# Reading the interface between a nanobody and a zinc protease

The surface covered by the binder combines a short helix and its adjoining loop, several neighbouring strands, and part of the target's C-terminal stretch. The target is an ATP-dependent zinc protease from Hahellaceae, possibly just one domain of it, and the binder is a nanobody. All structures and effects here are computed predictions and may not reflect real binding.

Target sequence: MKGLVGWREWVGLPDLGIRYLKAKIDTGAKTCSLHAMHIKIVEQDGMRYARFHTSPVQGRSHALVLCQAPLVDVRDVTNSGGQTETRYVIHTHMRFRDHSFDCEMTLTERGDMAFQMLVGRNALRNRFIVDSGGSFLQGKPPQIIPVPKSARKPAKPKTVRKTVPKQADSD

Starting nanobody: EVQLVESGGGLVQAGGSLGLSCSASGLIFSLGAMGWYRQAPGKQREFVARIYRDGSTEYADTVKGRFTISRDNAKNTVYLQMNSLKPEDTAVYYCSSSYSAIVQYWGQGTLVTVSS

Co-folded model of the target and the binder:
Amino acid sequence: MKGLVGWREWVGLPDLGIRYLKAKIDTGAKTCSLHAMHIKIVEQDGMRYARFHTSPVQGRSHALVLCQAPLVDVRDVTNSGGQTETRYVIHTHMRFRDHSFDCEMTLTERGDMAFQMLVGRNALRNRFIVDSGGSFLQGKPPQIIPVPKSARKPAKPKTVRKTVPKQADSD
Amino acid sequence: EVQLVESGGGLVQAGGSLGLSCSASGLIFSLGAMGWYRQAPGKQREFVARIYRDGSTEYADTVKGRFTISRDNAKNTVYLQMNSLKPEDTAVYYCSSSYSAIVQYWGQGTLVTVSS
């Protein structure tokens, strides 16, 4: 069932620790992109990751979020003017109201002044129809309701402790 | 070197409760999602629960309402509280760490046995 998106939406990136950020819906782009800074390749146990910072709030460089995601591809791409830039592609989870899914996303060091993230056709295809006159039609991405504090042991976790899931314990 | 060490497994009567914990080292705990999987004898390993960096959670349908996943980033520890246990919950429970839907690291497992 296809959901409806406007030309911009709130998108959750839970594997990156981002509850939601403003994204532009871009049917002209094949692949989603996210503005990122301080991008490093980290190799751990034979797997490659991108470790980077991003700012979920435009213009708030002091609110950086450190992220790590599996690196799908990295390559240098030379444009017609002879300039070479590195293209990093990661796999991460994307969350909308109507759909949540893993998707490829390109990290870009050149930020859009208005949007930190673009949603491309790889995320939209078979999932969404675009209403170019609308905004935030998906609302904010749902958060799975956190475990109530009464379901946790107060003060100290115990390795061999139990609480019946539907039972409410006192704080 | 990444290590995930589970504890808290054991024998419990049906209808009872048991809490599992998993300590992580060798990674930056707050950068990844943590989860639990289980494997009963003769069966494939199956998803039980995941907790994301933002605190949101996900559960297998077979455990919703009975199991609760939580994390303590200061202690590099993830927990699984299991309530209203049934004999079909008997399995080796594995802690997991992931940066995507694909699990990157597994623990050694802890055995949970639920008797009738």
């Amino acid at each position: 069932m296809k959901g409806l998106v406007g030309w911009r939406e709130w998108v959750g990136l839970p594997d990156l620790g981002i509850r939601y950020l403003k994204a532009k819906i871009d049917t002209g782009a094949k692949t989603c992109s996210l503005h990122a800074m301080h991008i490093k390749i980290v190799e751990q146990d034979g797997m490659r990751y991108a470790r980077f910072h991003t700012s979920p709030v435009q213009g708030r460089s002091h609110a950086l979020v450190l992220c790590q995601a599996p690196l799908v591809d990295v390559r240098d791409v030379t444009n017609s003017g002879g300039q070479t830039e590195t293209r990093y592609v990661i796999h991460t989870h994307m969350r909308f109201r109507d759909h949540s899914f893993d998707c490829e996303m390109t990290l870009t060091e050149r930020g859009d002044m208005a949007f930190q993230m673009l949603v491309g056709r790889n995320a939209l295809r078979n999932r969404f129809i675009v209403d170019s006159g609308g905004s935030f039609l998906q609302g904010k991405p749902p958060q799975i309701i956190p475990v109530p504090k009464s379901a946790r042991k107060p003060a100290k976790p115990k390795t061999v402790r139990k609480t019946v899931p539907k039972q409410a314990d006192s704080d | 070197e990444v290590q995930l060490v589970e504890s808290g497994g054991g024998l419990v009567q049906a209808g009872g409760s048991l809490g599992l914990s998993c300590s992580a080292s060798g990674l930056i705990f707050s950068l990844g999602a943590m989860g639990w999987y289980r494997q009963a004898p003769g069966k494939q390993r199956e998803f039980v629960a995941r907790i994301y960096r933002d605190g949101s959670t996900e559960y297998a349908d077979t455990v919703k309402g009975r199991f609760t996943i939580s994390r303590d980033n200061a202690k590099n520890t993830v927990y699984l509280q299991m309530n209203s246990l049934k004999p079909e919950d008997t399995a080796v429970y594995y802690c997991s760490s992931s940066y995507s839907a694909i699990v990157q690291y597994w623990g050694q497992g802890t055995l949970v046995t639920v008797s009738s």

Numbering is sequential along each chain, with no antibody scheme applied. A letter and number, such as D15, always means a target residue, while "position" always refers to the binder.

Of the nanobody's three binding loops, CDR1 starts beside Q44, L66 and Q68, CDR2 covers P14 to G17 and R95, and CDR3 lies against D45, Y49 and P70. Each variant is built on the current lead, initially the starting design, and its replacements carry forward only if it improves on that lead.

## The helix at D15 and the strands beside it

Does affinity improve with A to P at position 33, R to N at 53, S to Y at 56 and E to M at 58? The alanine grazes D15, the arginine hydrogen-bonds to the L16 and L66 backbone, and the serine bonds to R95. The glutamate has no stable partner.

Result: No, predicted affinity drops sharply. No reliable binding arrangement emerges, so the loss cannot be traced to one replacement.

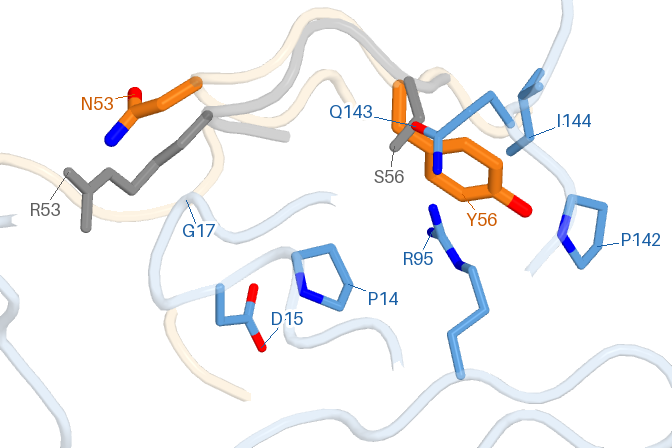
R to N at position 53 and S to Y at 56 near D15, G17 and R95, with old side chains gray, new ones orange and target residues blue. These views use one predicted model apiece and draw its polar contacts as dashes; some don't hold up in repeat predictions, and the text doesn't count them.

Is binding preserved, improved or reduced by L to F at position 31, A to S at 33, Y to L at 59 and I to R at 102? The leucine rests on L66 and Q68, the alanine grazes D15, and the others make no lasting contact.

Result: Improved, in the prediction, and this variant becomes the current lead. The new side chains make little contact themselves. The binder shifts, bringing position 54 against R19 and 56 against Q143, so the benefit may be indirect.

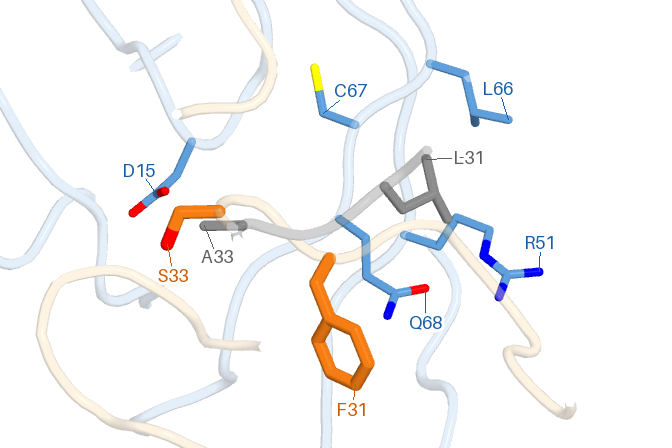
L to F at position 31 and A to S at 33, with D15, L66 and Q68.

How does the binder compare after L to D at position 27, R to K at 53 and R to T at 102? Positions 27 and 102 brush Q44 and H91, respectively, while 53 bonds to the backbone of P14, L16 and L66.

Result: It is predicted to bind worse than the current lead. It docks differently, with the lysine meeting only D15. Lysine keeps the charge but lacks arginine's branched hydrogen-bonding tip, which may contribute.

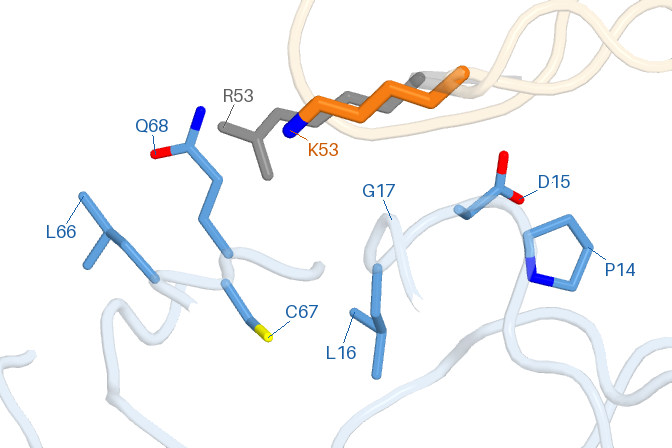
R to K at position 53, with P14, D15, L16 and L66.

## The strands around P70 and T92

Do D to K at position 54, Y to S at 99 and S to H at 100 weaken the interaction? The aspartate nestles against P14 and G17 to R19. The tyrosine covers Y49, A69 and P70, and the serine bonds to D15 and D102.

Result: Yes, the modelled interaction weakens greatly, and no dependable pose remains. Placing a positive charge beside R19 and removing a packed ring are both plausible causes.

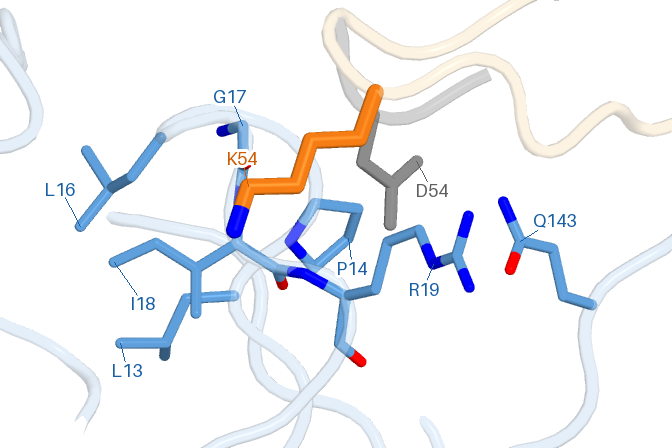
D to K at position 54, with P14, G17 and R19.

What happens to complex formation with Y to H at position 99, S to A at 100 and Q to Y at 104? The tyrosine lies on Y49, A69 and P70 and bonds to Q68, the serine bonds to D15 and D102, and the glutamine skims M47 and Y49.

Result: Complex formation is predicted to be favoured, making this the current lead. The histidine packs among D15, A69, P70 and T92 and hydrogen-bonds to T92. The alanine keeps a backbone bond to D15 and fits against H91, T92 and D102, while the new tyrosine covers M47 and P70. Position 33 also gains bonds to D15. Together, the replacements seem to seat CDR3 more snugly.

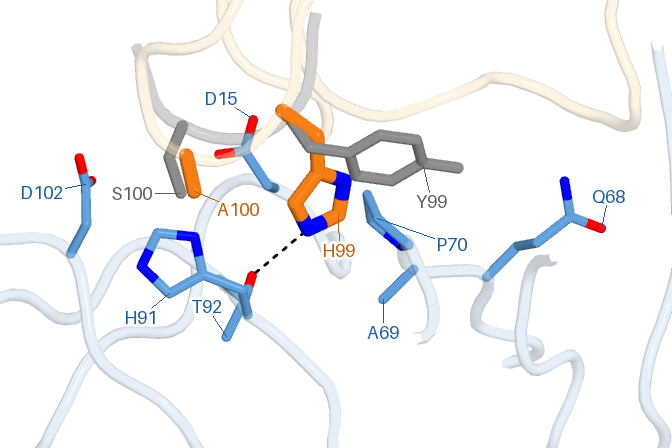
Y to H at position 99 and S to A at 100, with D15, P70, T92 and D102.

What is the impact on binding strength of S to W at position 56, H to Y at 99 and Y to M at 104? The serine bonds to R95, the histidine bonds to T92, and the tyrosine spans M47 and P70.

Result: Computed binding strength decreases greatly. The tryptophan packs on R95 without the hydrogen bond, position 99 leaves T92, and the methionine reaches only M47. Bonds to Q44, D15 and P14 also disappear, suggesting that the new packing cannot make up for displacing the binder.

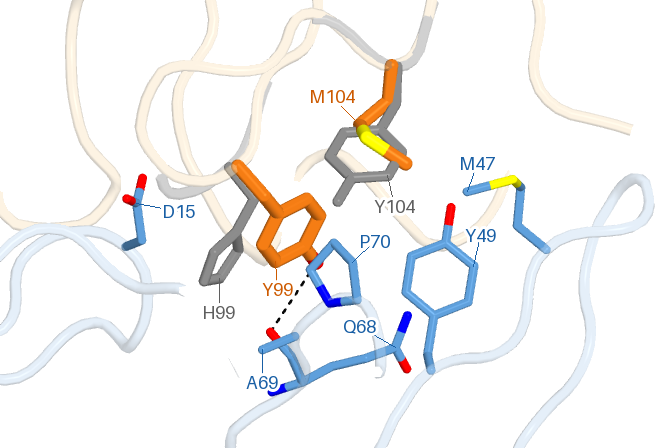
H to Y at position 99 and Y to M at 104, with M47, Y49 and P70.

## The backbone and side chain of D15

Can you tell whether affinity improves with G to N at position 26, R to Y at 53 and A to E at 100? The glycine's backbone bonds to Q44, the arginine lies along P14 to G17, and the alanine sits by D15 and D102.

Result: No, expected affinity falls steeply, with no trustworthy pose. A glutamate between two target aspartates would probably be repelled, though the other replacements may also matter.

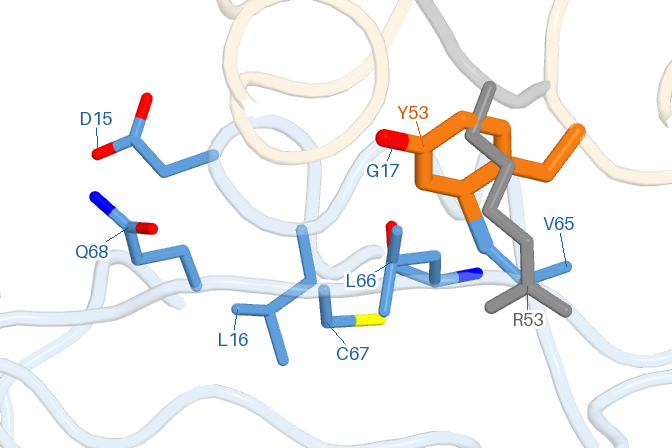
R to Y at position 53, with D15, L16, G17 and L66.

Is binding kept, raised or lowered by F to Y at position 31, S to D at 33, T to V at 57 and S to D at 98? The phenylalanine touches Y49, and the threonine pairs with the Q143 and I145 backbone. Position 33 bonds to D15, which 98 grazes.

Result: Greatly lowered, in the prediction. The binder finds no convincing placement, perhaps because two new negative charges face D15.

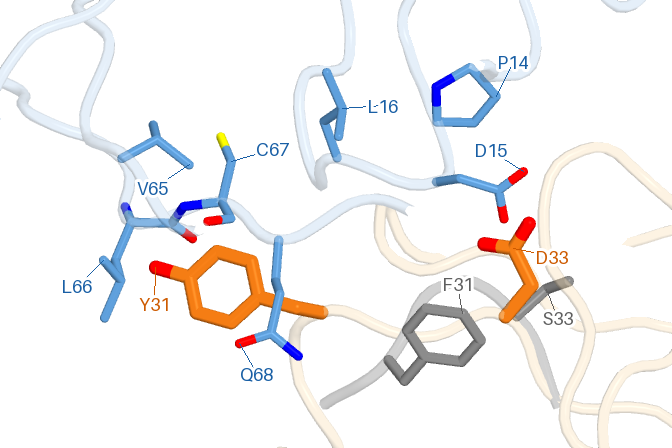
F to Y at position 31 and S to D at 33, with D15, L66 and Q68.

## The basic patch at R19 and R95

How does the binder fare with G to D at position 26, D to K at 54, S to D at 56 and S to T at 98? The glycine bonds to Q44, and position 98 brushes D15. The aspartate bonds to the P14 backbone and forms a salt bridge with R95, which position 56 also contacts.

Result: It is predicted to bind far worse than the current lead. The new aspartate at 56 pairs with R19, but the Q44 bond and the links from 54 to P14 and R95 vanish. One new salt bridge apparently cannot offset these losses.

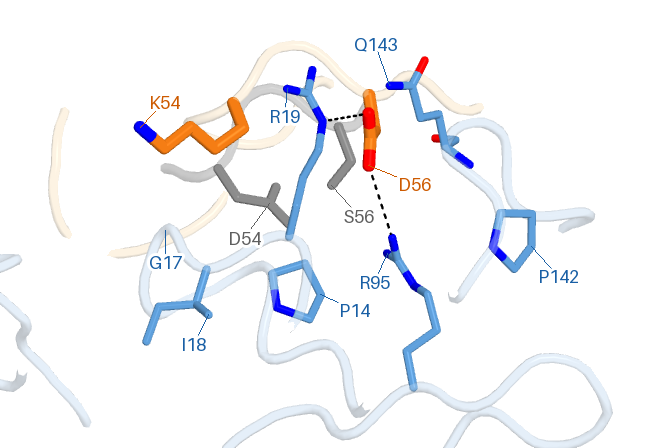
D to K at position 54 and S to D at 56, with P14, R19 and R95.

Is the interaction weakened by L to P at position 27, D to G at 54, A to R at 100 and Y to V at 105? The leucine grazes Q44, and the aspartate touches P14, R19 and R95. The alanine fits against T92 and D102, and the tyrosine bonds to D45.

Result: Yes, the predicted interaction is much weaker, and the pose is unresolved. Arginine could complement D102 in charge but may be too bulky here, and two other contacting side chains are removed at the same time.

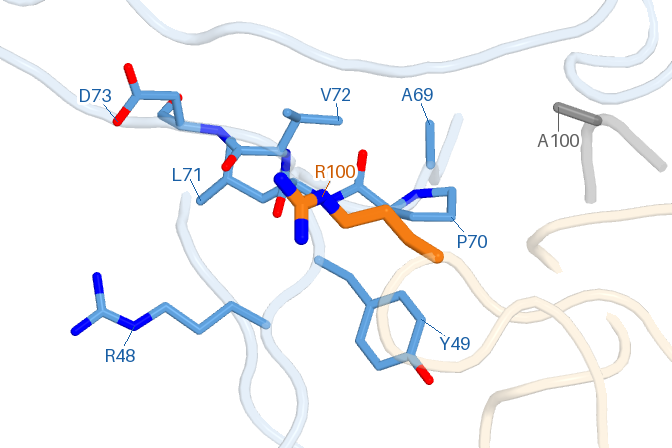
A to R at position 100, with Y49, A69 and P70.

How does complex formation respond to L to S at position 27, D to G at 54 and S to E at 56? The leucine lightly touches Q44, the aspartate sits against P14, G17 and R19, and both 54 and 56 engage R95.

Result: Complex formation is predicted to be disfavoured. The glutamate takes over the R95 salt bridge and position 27 bonds to Q68, but both 53 and 54 lose their backbone bonds to P14. That backbone fit may matter more than the charge pair.

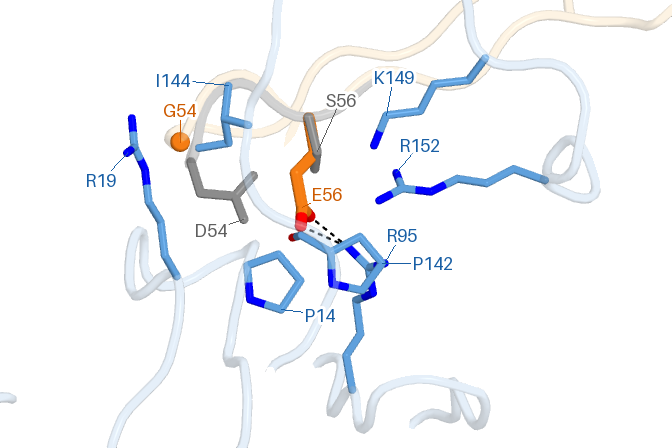
S to E at position 56 and D to G at 54, with P14, R19 and R95.

## The face around Y49 and Q68

What do I to N at position 28, F to I at 31, R to L at 53 and H to Y at 99 do to binding strength? Position 28 rests on Q44 and Q68, and 31 on Y49. The arginine bonds to P14, L16 and L66, and the histidine to T92.

Result: Modelled binding strength decreases greatly. The leucine still lies along P14 to G17, but positions 28 and 31 lose their packing. Tyrosine at 99 again misses T92, and position 33 again loses a D15 bond, hinting that the larger ring fits this lead poorly.

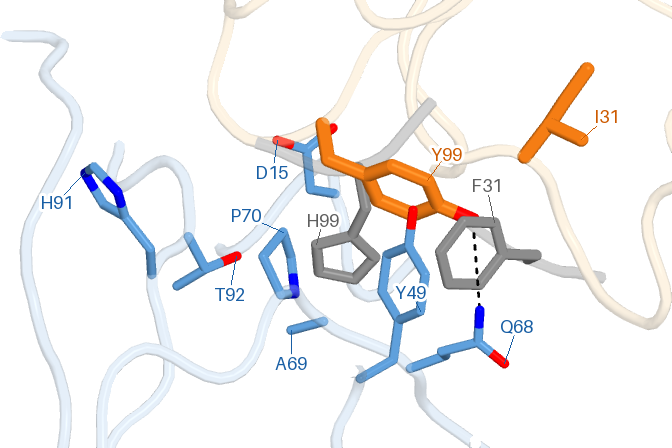
H to Y at position 99 and F to I at 31, with Y49, P70 and T92.

Would affinity improve with S to A at position 33, L to Y at 59 and H to Q at 99? The serine bonds to D15, the leucine skims I145 and V147, and the histidine sits among D15, A69, P70 and T92.

Result: No, predicted affinity drops. Alanine has no hydroxyl to offer D15, and the glutamine bonds to the Q68 backbone instead of T92. Positions 100 and 104 lose packing too, so CDR3 appears less well seated.

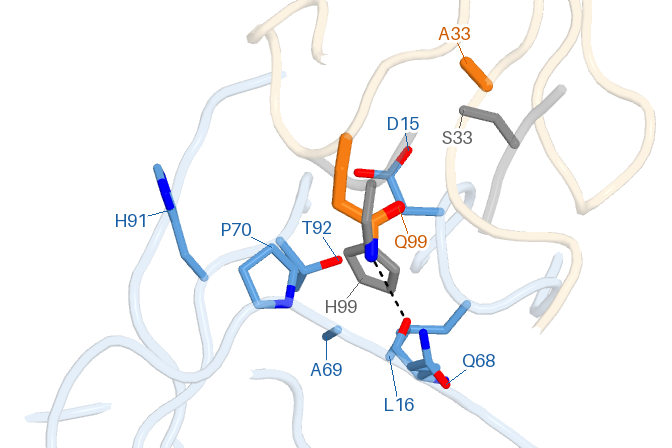
H to Q at position 99 and S to A at 33, with D15, Q68 and T92.

Is binding preserved, improved or reduced following I to T at position 28, G to M at 32 and H to Q at 99? The isoleucine lies on Q44 and Q68, the glycine grazes D15, and the histidine bonds to T92.

Result: Reduced, according to the prediction. Neither threonine nor methionine finds a stable partner, and the glutamine retains only P70. Its polar group seems an incomplete substitute for a compact ring.

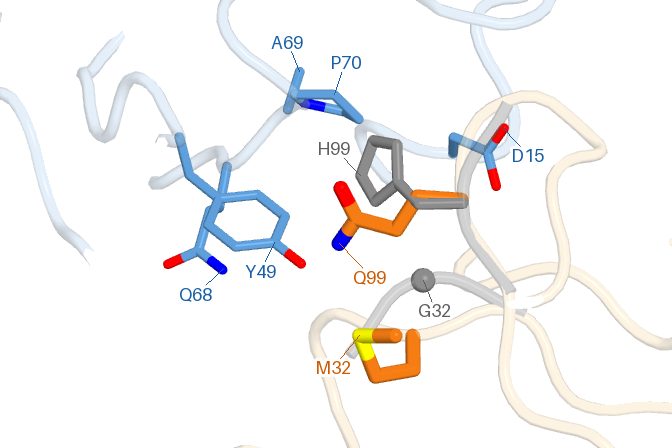
H to Q at position 99 and G to M at 32, with D15, Y49 and P70.

How does the binder compare following F to G at position 31, E to P at 58 and L to Y at 59? The phenylalanine packs on Y49, the glutamate lies on I145, and the leucine brushes I145 and V147.

Result: It is expected to bind far worse than the current lead. It adopts another pose, in which these positions make faint contact at most. Losing the ring may loosen CDR1, and proline may distort the strand leaving CDR2.

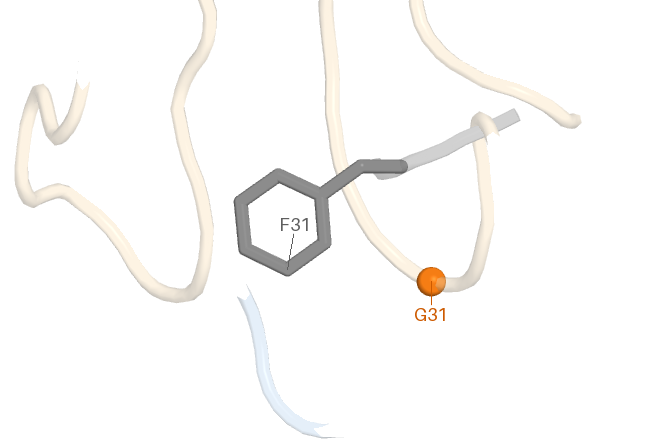
F to G at position 31.

## The turn from P14 to R19

Do D to A at position 54, L to Y at 59 and Y to L at 104 loosen the interaction? The aspartate contacts P14, G17, R19 and R95, the leucine skims I145 and V147, and the tyrosine covers M47 and P70.

Result: Yes, the predicted interaction weakens. The alanine keeps P14 and G17 but loses both arginines, and leucine at 104 misses P70. Position 58 picks up a salt bridge with R95, apparently too little to compensate.

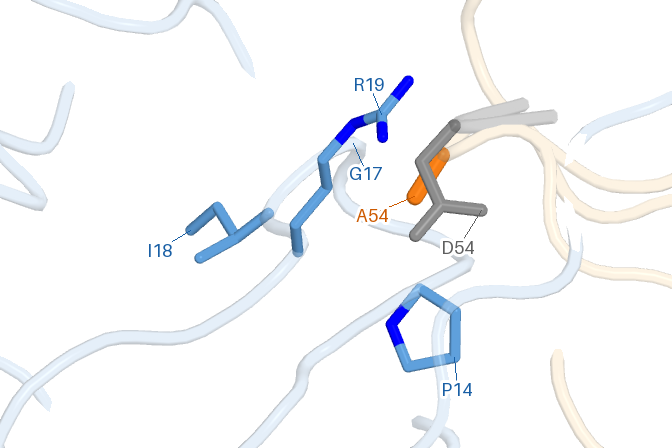
D to A at position 54, with P14, G17 and R19.

What would you predict for complex formation with I to P at position 28, G to F at 32 and R to V at 53? The isoleucine rests on Q44 and Q68, and the glycine grazes D15. The arginine bonds to the backbone of P14, L16 and L66.

Result: Complex formation is predicted to be favoured, and this variant becomes the current lead. The valine keeps the P14 backbone bond and packs on D15 and G17, so the bonds to L16 and L66 are dispensable here. The proline makes only light contact. The new phenylalanine covers Y49 while position 31 gains R51, and this wider aromatic coverage may explain the gain.

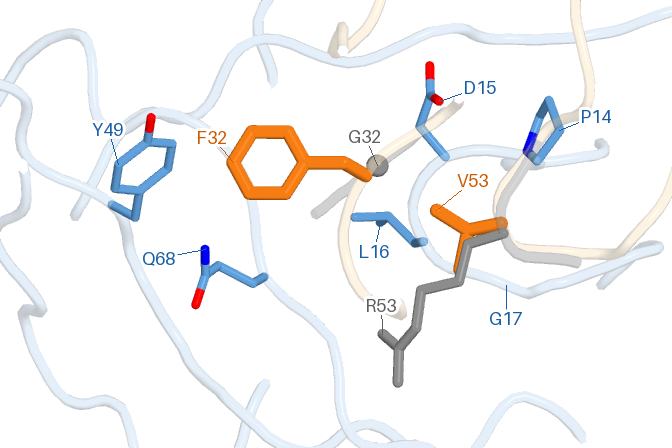
R to V at position 53 and G to F at 32, with P14, D15, G17 and Y49.

How is binding strength affected by Y to N at position 52, D to E at 54 and A to K at 100? The tyrosine packs on P14, D15 and H93, the aspartate on P14, G17 and R19, and the alanine on T92 and D102.

Result: Predicted binding strength decreases greatly, leaving no credible pose. Removing a ring while lengthening two closely fitted side chains probably spoils the fit.

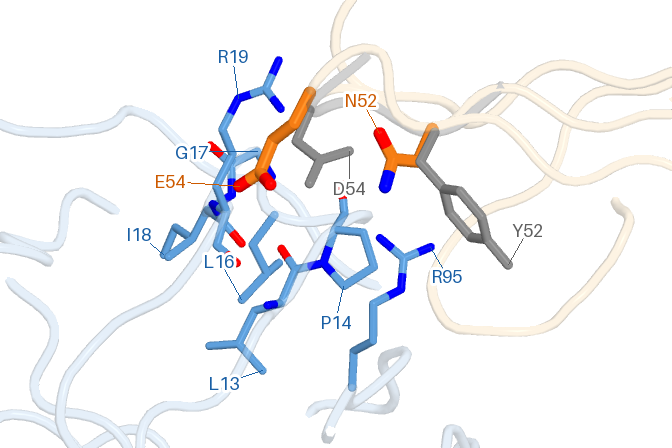
D to E at position 54 and Y to N at 52, with P14, R19 and R95.

## The whole interface

The best design is the lead that gained proline at position 28, phenylalanine at 32 and valine at 53. It is predicted to bind far better than the start, with a confidently modelled interface.

Final nanobody: EVQLVESGGGLVQAGGSLGLSCSASGLPFSFFSMGWYRQAPGKQREFVARIYVDGSTELADTVKGRFTISRDNAKNTVYLQMNSLKPEDTAVYYCSSSHAARVYYWGQGTLVTVSS

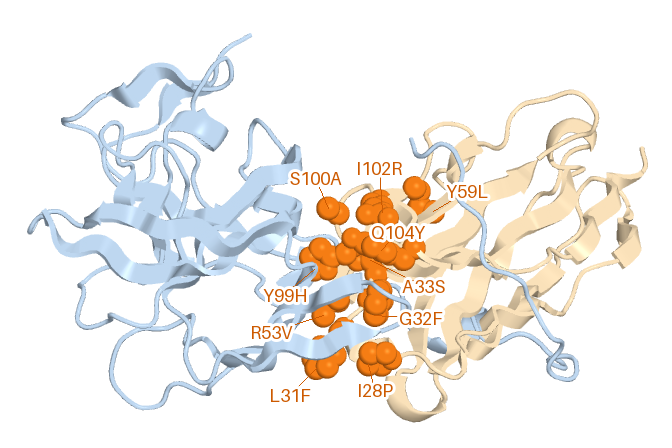
The final complex, with the target pale blue, the binder pale orange and side chains that differ from the start as orange spheres.

Because replacements always come in groups, individual preferences remain inferences. Around P14 to R19, the predictions favor tyrosine at position 52, backbone bonds to P14 from 53 and 54, and serine at 33 bonding to D15. Valine serves at 53, but greasiness alone is no guarantee, since the leucine variant fares poorly. Aspartate at 54 and serine at 56, beside R19 and R95, outlast every alternative tried.

On the strands, the predictions favor phenylalanines at positions 31 and 32, histidine at 99 reaching T92, and a small residue at 100. Tyrosine at 104 covers M47 and P70, tyrosine at 105 bonds to D45, and glycine at 26 holds Q44 through its backbone.

They disfavor bulky or charged side chains at position 100, large rings at 56, new acids facing D15, and salt bridges gained at the cost of the backbone fit along P14.